Biochemist: A lone tryptophan sits in a loop of our target, ADP-ribosyl-(dinitrogen reductase) hydrolase from Betaproteobacteria, at a site that also includes a strand and a helix. The binder is a nanobody, and numbering is sequential along each chain.

The target sequence: MAGKTPPVTESEIVQYFANRTGKDLIDTRAQHLTNPLTRWFIAETDFGRNLKVAYMPTNSGIVIKSAYDPNATELRIYKKVGLP

The starting nanobody: DVQLVESGGGLVQPGGSLRLSCAASGRTYSLGSVGWFRQAPGKAREFVVAISWSGKTNDAVSLEGRFTISRDNAKNTVYLQINSLRPEDTAVYYCASNNFWVDEPLDEEEDYDYWGQGTLVTVSS

This is the structural model for those sequences.
Amino acid sequence: MAGKTPPVTESEIVQYFANRTGKDLIDTRAQHLTNPLTRWFIAETDFGRNLKVAYMPTNSGIVIKSAYDPNATELRIYKKVGLP
Amino acid sequence: DVQLVESGGGLVQPGGSLRLSCAASGRTYSLGSVGWFRQAPGKAREFVVAISWSGKTNDAVSLEGRFTISRDNAKNTVYLQINSLRPEDTAVYYCASNNFWVDEPLDEEEDYDYWGQGTLVTVSS
Repeated sequence: MAGKTPPVTESEIVQYFANRTGKDLIDTRAQHLTNPLTRWFIAETDFGRNLKVAYMPTNSGIVIKSAYDPNATELRIYKKVGLP
Repeated sequence: DVQLVESGGGLVQPGGSLRLSCAASGRTYSLGSVGWFRQAPGKAREFVVAISWSGKTNDAVSLEGRFTISRDNAKNTVYLQINSLRPEDTAVYYCASNNFWVDEPLDEEEDYDYWGQGTLVTVSS
């Protein structure tokens, strides 16, 4: 594959949260230690696109920091530590 | 980029103990998983023990708790305490870290982005 993935849409982010099957994990990178802490999980859109979204779960709602297709390493790690 | 430097290797007698250190070189140390791996002569490198950002640990079952990992955030250093050393523990010991977005002690080589040069531990037979 020589191109880049399509941009993530707002509807895909909604599907991502609705389709969650595993736990959210804490982003431990020093430059991303936020208050509240940044969290992520991997979930599929309704059409099978895997997404990783970095978000902050605030009292007033969820702040989206980034959203993209996870790489193979992120998928493998999430299957190991994020799924029941 | 992060540079990891191991130290503390040497020659020891069976039943002895060693403490290995893994220090980040430069200004930045990964807050992700830090793991120790070892490679005996003629063998594949194998997982020993790891510690997560929050201090969760995971060790190889075959090592029967003889290997204890700890981290000192003030010194940006991770330590490996090896007790009850046996001749089969003879190996080059490597520390590794990642800059992953996960607070879990990871146990596979492909989980890690940065590797030290290794420190040799020799247990006399």

Structural biologist: All the structures and binding effects here are computed, and none is measured. Each trial edits the template, meaning the best nanobody so far, and is compared with it.

Biochemist: What does tryptophan in place of Val102, in CDR3, do?

Structural biologist: It ranks lower. Neither the starting nanobody nor this variant has a reliably predicted pose, so contacts cannot explain why.

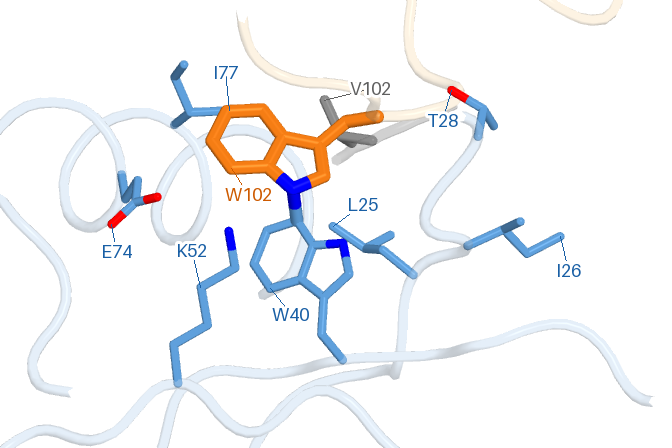
Tryptophan in place of Val102 near target Leu25, Ile26 and Trp40, with old side chains gray, new ones orange and target residues blue in the close-ups. These views use one predicted model apiece and draw its polar contacts as dashes; only those that persist from model to model count as bonds in the text.

Biochemist: And isoleucine in place of Leu31 in CDR1, with glycine in place of Asp103 in CDR3?

Structural biologist: The predicted effect is negative. The pair introduces a beta-branched side chain and removes a charge, but docking remains uncertain and neither edit can be singled out.

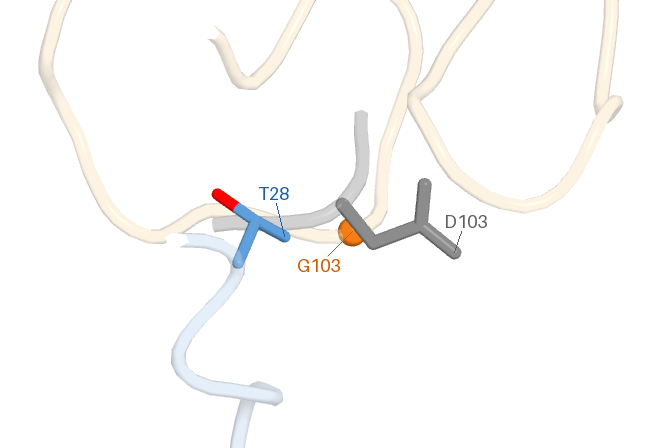
Glycine in place of Asp103, with target Thr28.

Biochemist: What about lysine in place of Glu104?

Structural biologist: That is inferior by the score. It reverses a charge in CDR3, but there is still no trustworthy pose to interpret.

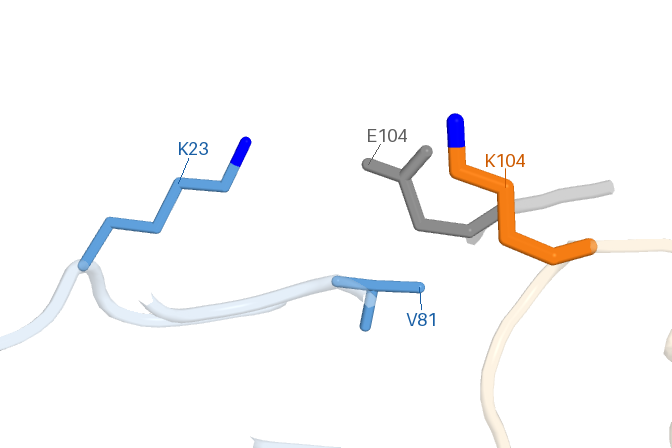
Lysine in place of Glu104, with target Lys23 and Val81.

Biochemist: Methionine in place of Glu108, and asparagine in place of Asp111?

Structural biologist: This pair ranks lower. Removing acids from CDR3 might be unhelpful near a basic target helix, though without a settled pose that is a guess.

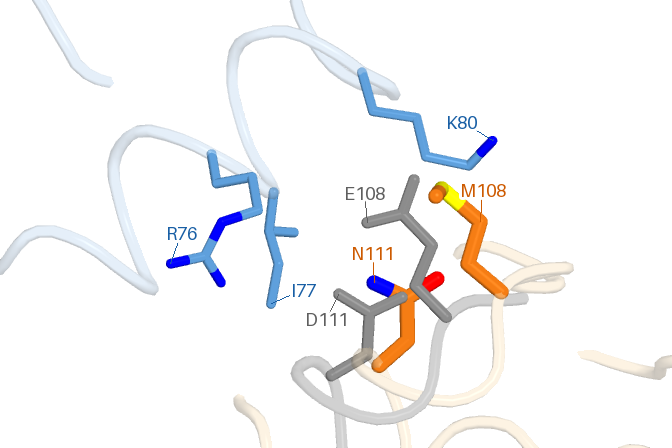
Methionine in place of Glu108 and asparagine in place of Asp111, with target Arg76, Ile77 and Lys80.

Biochemist: Aspartate in place of Trp101, and glutamate in place of Asp103?

Structural biologist: The modelled interface improves, and this becomes the template. A credible pose now appears. Binder Asp101 forms a backbone-to-backbone hydrogen bond with Ile26 on the target strand, while binder Glu103 rests against Ile26 and makes a salt bridge with target Arg39. Glutamate's extra methylene may provide the reach, although the edits share the credit.

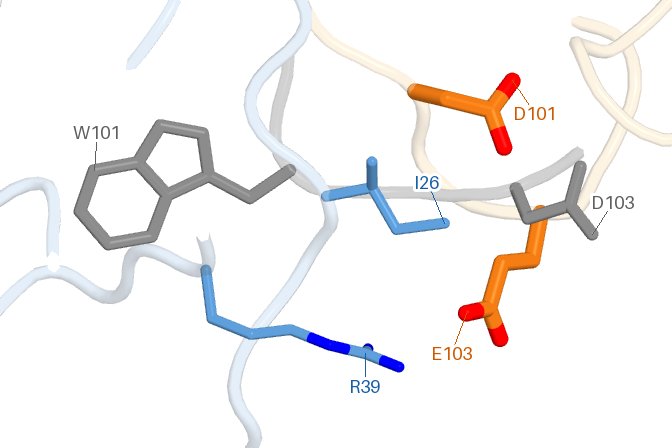
Aspartate in place of Trp101 and glutamate in place of Asp103, with target Ile26 and Arg39 and the old binder laid onto the new pose.

Biochemist: How about tyrosine in place of Phe100, with aspartate in place of Glu110?

Structural biologist: The predicted effect is negative, and the pose becomes unreliable. In the template, binder Phe100 lies against target Trp40, Glu74 and Ile77, and binder Glu110 against target Arg76. A hydroxyl may be unwelcome in the ring's largely nonpolar surroundings, or the shorter acid may lose its reach.

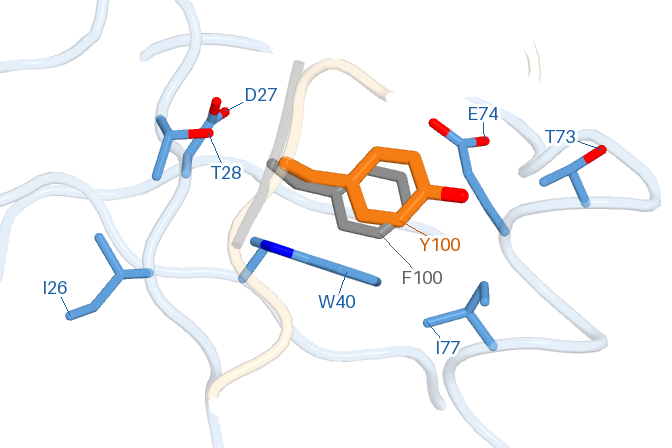
Tyrosine in place of Phe100, with target Trp40, Glu74 and Ile77 among the residues drawn.

Biochemist: And glycine in place of Asp111?

Structural biologist: It ranks far higher and is the new template. Binder Asp111 has salt bridges to target Arg76 and Lys80 and leans on Ile77, whereas glycine only grazes the helix.

The interface shifts around it. Binder Phe100 gives up target Glu74 but gains Leu25 and Val81, and the backbone of binder Thr28 hydrogen-bonds to that of target Ala30. Binder Asn99 loses a backbone bond to target Arg29, and binder Leu106 leaves target Ile77. I infer that glycine's small size or flexibility lets Phe100 settle among hydrophobic neighbours, which outweighs the salt bridges.

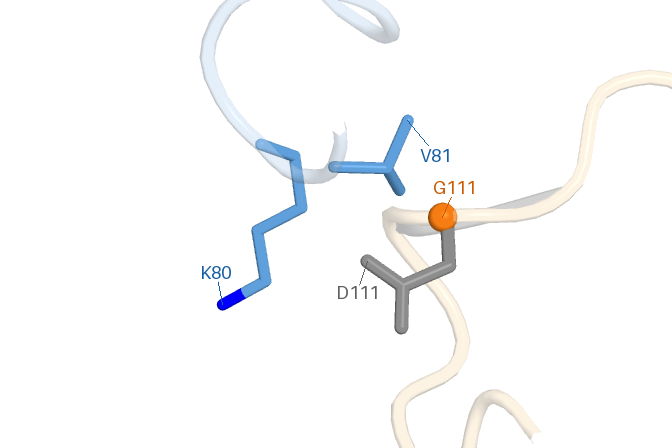
Glycine in place of Asp111, with target Lys80 and Val81 and the old binder laid onto the new pose.

Biochemist: In CDR1, what about alanine in place of Thr28 and serine in place of Gly32?

Structural biologist: They are far inferior by the score. Binder residue 28 keeps its backbone bond to target Ala30, and serine brushes target Thr28 just as glycine does. The contacts leave the drop unexplained.

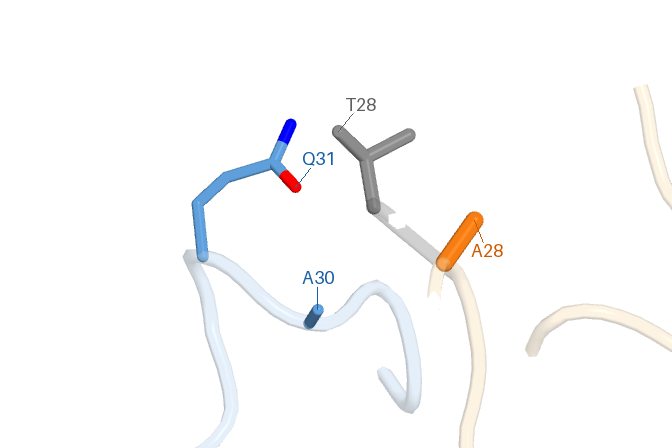
Alanine in place of binder Thr28, with target Ala30 and Gln31.

Biochemist: Phenylalanine in place of Leu31, and proline in place of Leu106?

Structural biologist: The modelled interface deteriorates sharply, leaving no dependable pose. In the template, binder Leu31 only skims target Thr28, while binder Leu106 covers target Val81. Proline could disrupt that hydrophobic contact by constraining the backbone, or the larger ring could disturb CDR1.

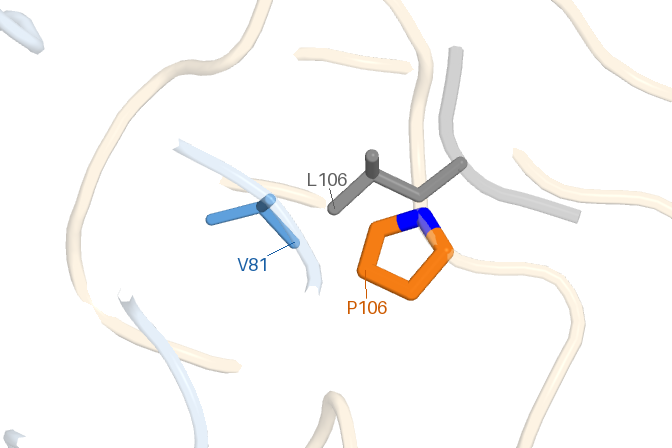
Proline in place of Leu106, with target Val81.

Biochemist: Valine in place of Leu31, together with tyrosine in place of Phe100?

Structural biologist: This ranks far lower, and the docking is uncertain. The template's Phe100 nestles among target Leu25, Trp40, Ile77 and Val81, where a hydroxyl could be costly to bury. That fits the earlier tyrosine trial, but both carry another edit, here at binder Leu31 with its faint contact.

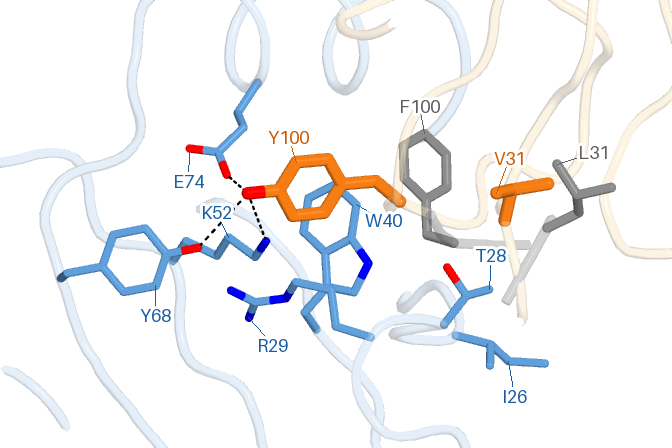
Valine in place of Leu31 and tyrosine in place of Phe100, with target residues including Thr28 and Trp40.

Biochemist: Serine in place of Gly32, this time with isoleucine in place of Leu106?

Structural biologist: The predicted effect is strongly negative. Isoleucine keeps the contact with target Val81. Serine presses more closely on target Thr28, and binder Ser30 loses its backbone hydrogen bond to that residue. Both variants with Ser32 fare badly, which casts suspicion on it without isolating it.

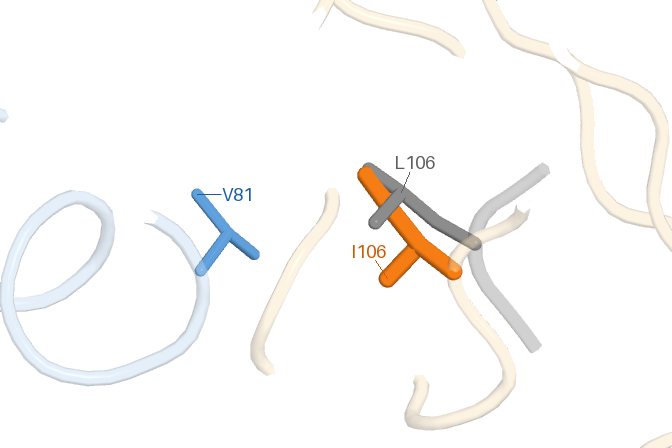
Isoleucine in place of Leu106, with target Val81.

Biochemist: What does tyrosine in place of Glu103 do?

Structural biologist: It ranks far lower. Tyrosine lies against target Asp24 and Ile26 and hydrogen-bonds to Arg39 and the Asp24 backbone, but it cannot replace the salt bridge to Arg39. Binder Thr28 and Ser30 also lose their backbone bonds to the target. The new contacts apparently do not repay those losses.

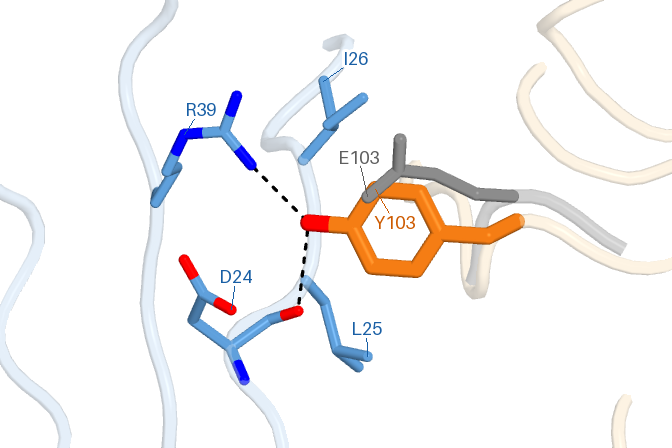
Tyrosine in place of Glu103, with target Asp24, Leu25, Ile26 and Arg39.

Biochemist: Leucine in place of Phe100, and tyrosine in place of Gly111?

Structural biologist: The modelled interface deteriorates badly, and no pose can be trusted. Leucine may underfill the space beside target Trp40, while tyrosine adds bulk where glycine passes close to target Ile77, Lys80 and Val81. Either could be responsible.

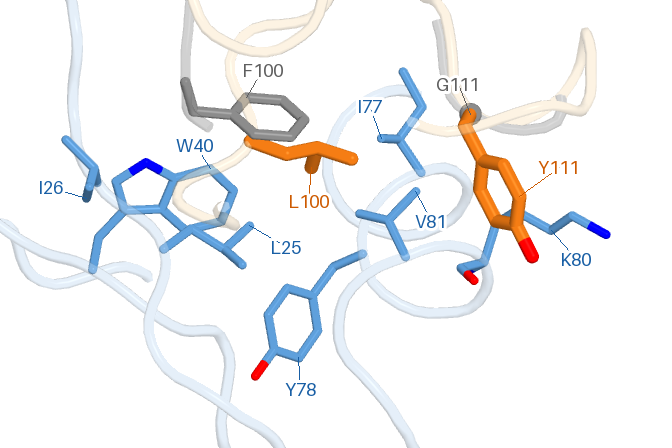
Leucine in place of Phe100 and tyrosine in place of Gly111, with target residues including Trp40 and Lys80 and the variant laid onto the earlier pose.

Biochemist: Glutamate in place of Gly32?

Structural biologist: That is far inferior by the score, and the pose is lost. As a single edit, it shows that this position matters even though glycine makes only glancing contact with target Thr28. Perhaps there is little room, or CDR1 needs glycine's backbone freedom.

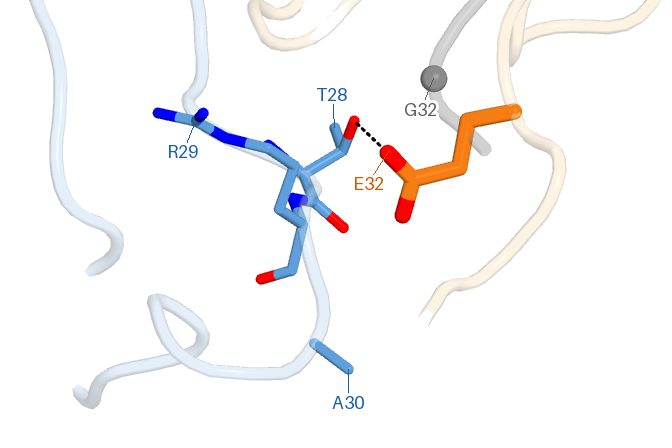
Glutamate in place of Gly32, with target Thr28, Arg29 and Ala30.

Biochemist: Glycine in place of Leu31, with leucine in place of Val102?

Structural biologist: The predicted effect is strongly negative, with no convincing pose. The template's Val102 fits against target Leu25 and Val81, where leucine may be too long. Removing the Leu31 side chain might instead loosen CDR1.

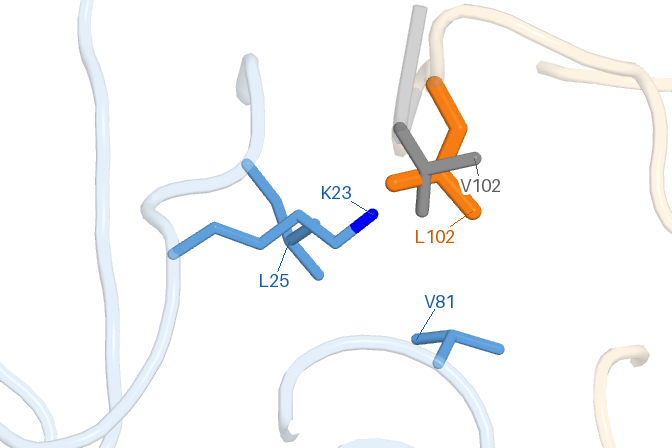
Leucine in place of Val102, with target Lys23, Leu25 and Val81.

Biochemist: And asparagine in place of Gly32?

Structural biologist: It ranks far lower, again without a reliable pose. Asparagine is neutral, so charge alone is unlikely to explain the glutamate result. Crowding near target Thr28 or a need for glycine's flexibility would fit all the replacements here, including serine.

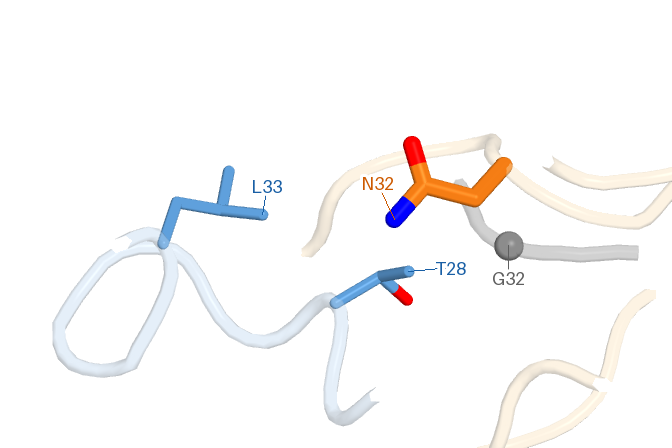
Asparagine in place of Gly32, with target Thr28 and Leu33 and the variant laid onto the earlier pose.

Biochemist: Threonine in place of Tyr29, and alanine in place of Ser30?

Structural biologist: The ranking is about level, so the template stays. Binder Tyr29 has no consistent contact, and threonine just grazes target Ala30. Alanine at binder position 30 keeps the packing and backbone hydrogen bonding with target Thr28, and adds a bond between the backbones. The original side chains appear dispensable.

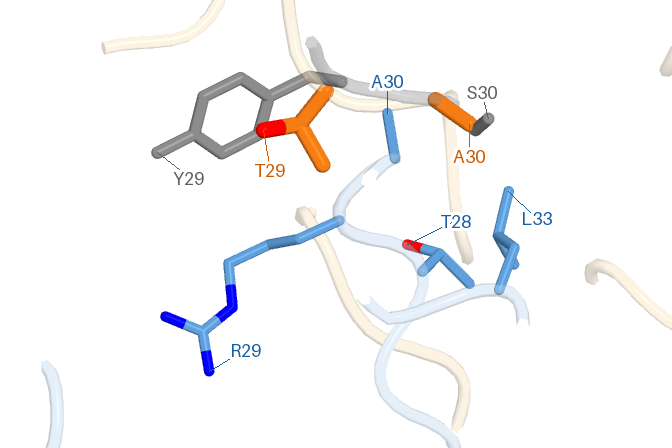
Threonine in place of Tyr29 and alanine in place of Ser30, with target Thr28, Arg29, Ala30 and Leu33.

Biochemist: In CDR3, aspartate in place of Asn99 and glutamine in place of Asp113?

Structural biologist: The pair is superior by the score and becomes the template. Binder Asp99 retains asparagine's backbone bonds to target Thr28 and its packing against Arg29. Its charge may suit that arginine, though no salt bridge is predicted. Binder Gln113 rests on target Thr73, whereas the shorter aspartate only brushes Thr73 and Ile77. Either edit could account for the gain.

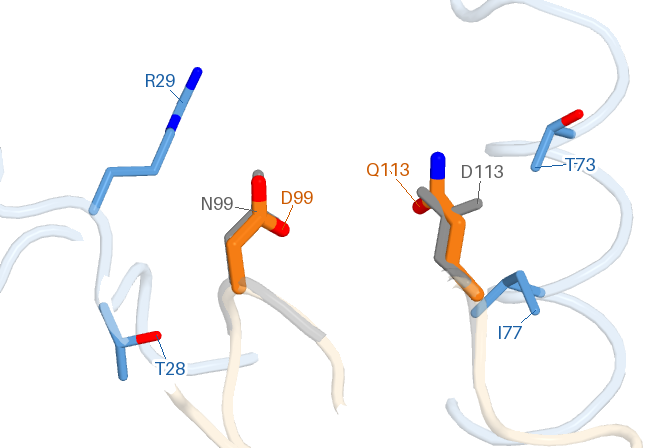
Aspartate in place of Asn99 and glutamine in place of Asp113, with target Thr28, Arg29, Thr73 and Ile77.

Biochemist: Aspartate in place of both Glu103 and Glu108?

Structural biologist: The modelled interface deteriorates greatly, and the pose changes. Binder residue 103 trades target Ile26 and the Arg39 salt bridge for contact with Thr28. Binder residue 108 still touches target Lys80, but its salt bridge moves from there to Arg76. The charges are unchanged, so reach seems to matter at one or both positions.

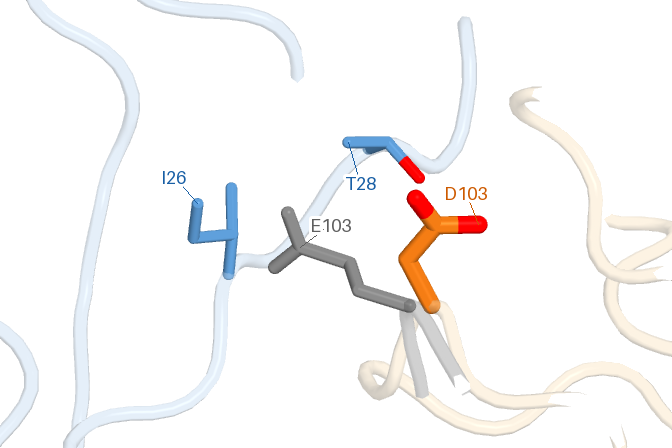
Aspartate in place of Glu103, with target Ile26 and Thr28 and the old binder laid onto the new pose.

Biochemist: Which design comes out best overall?

Structural biologist: The one carrying Asp99, Asp101, Glu103, Gly111 and Gln113, all in CDR3. It ranks far higher than the start, and its interface is confidently predicted.

Its sequence: DVQLVESGGGLVQPGGSLRLSCAASGRTYSLGSVGWFRQAPGKAREFVVAISWSGKTNDAVSLEGRFTISRDNAKNTVYLQINSLRPEDTAVYYCASNDFDVEEPLDEEEGYQYWGQGTLVTVSS

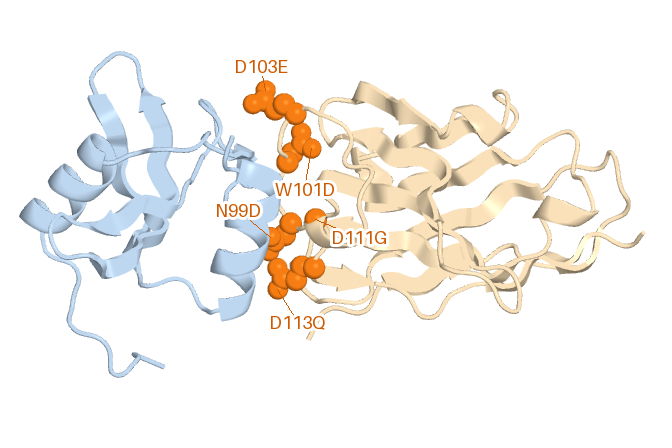
The whole final complex, with the target pale blue, the binder pale orange and side chains that differ from the start as orange spheres.

Biochemist: So what does this target want from a binder?

Structural biologist: The predictions favor a hydrophobic centre, with binder Phe100 among target Leu25, Trp40, Ile77 and Val81, supported by binder Val102 and Leu106. From CDR2, Trp53 covers target Ile26, Thr28, Leu33 and Leu37, although no trial edits it. Binder residues 99 to 101 hydrogen-bond through their backbone to target Thr28 and Ile26.

Around that centre, they favor long acids, binder Glu103 for target Arg39 and binder Glu108 for target Lys80, which binder Glu110 also touches. Binder Gln113 meets target Thr73, and glycine is preferred at binder positions 32 and 111.

They argue against a side chain at binder position 32, tyrosine at 103, and shortening Glu103 and Glu108 together. Replacing binder Leu31, Phe100 or Leu106 also looks risky, though that evidence comes only from paired edits. In these models, even a salt bridge can be worth giving up when the hydrophobic centre gains.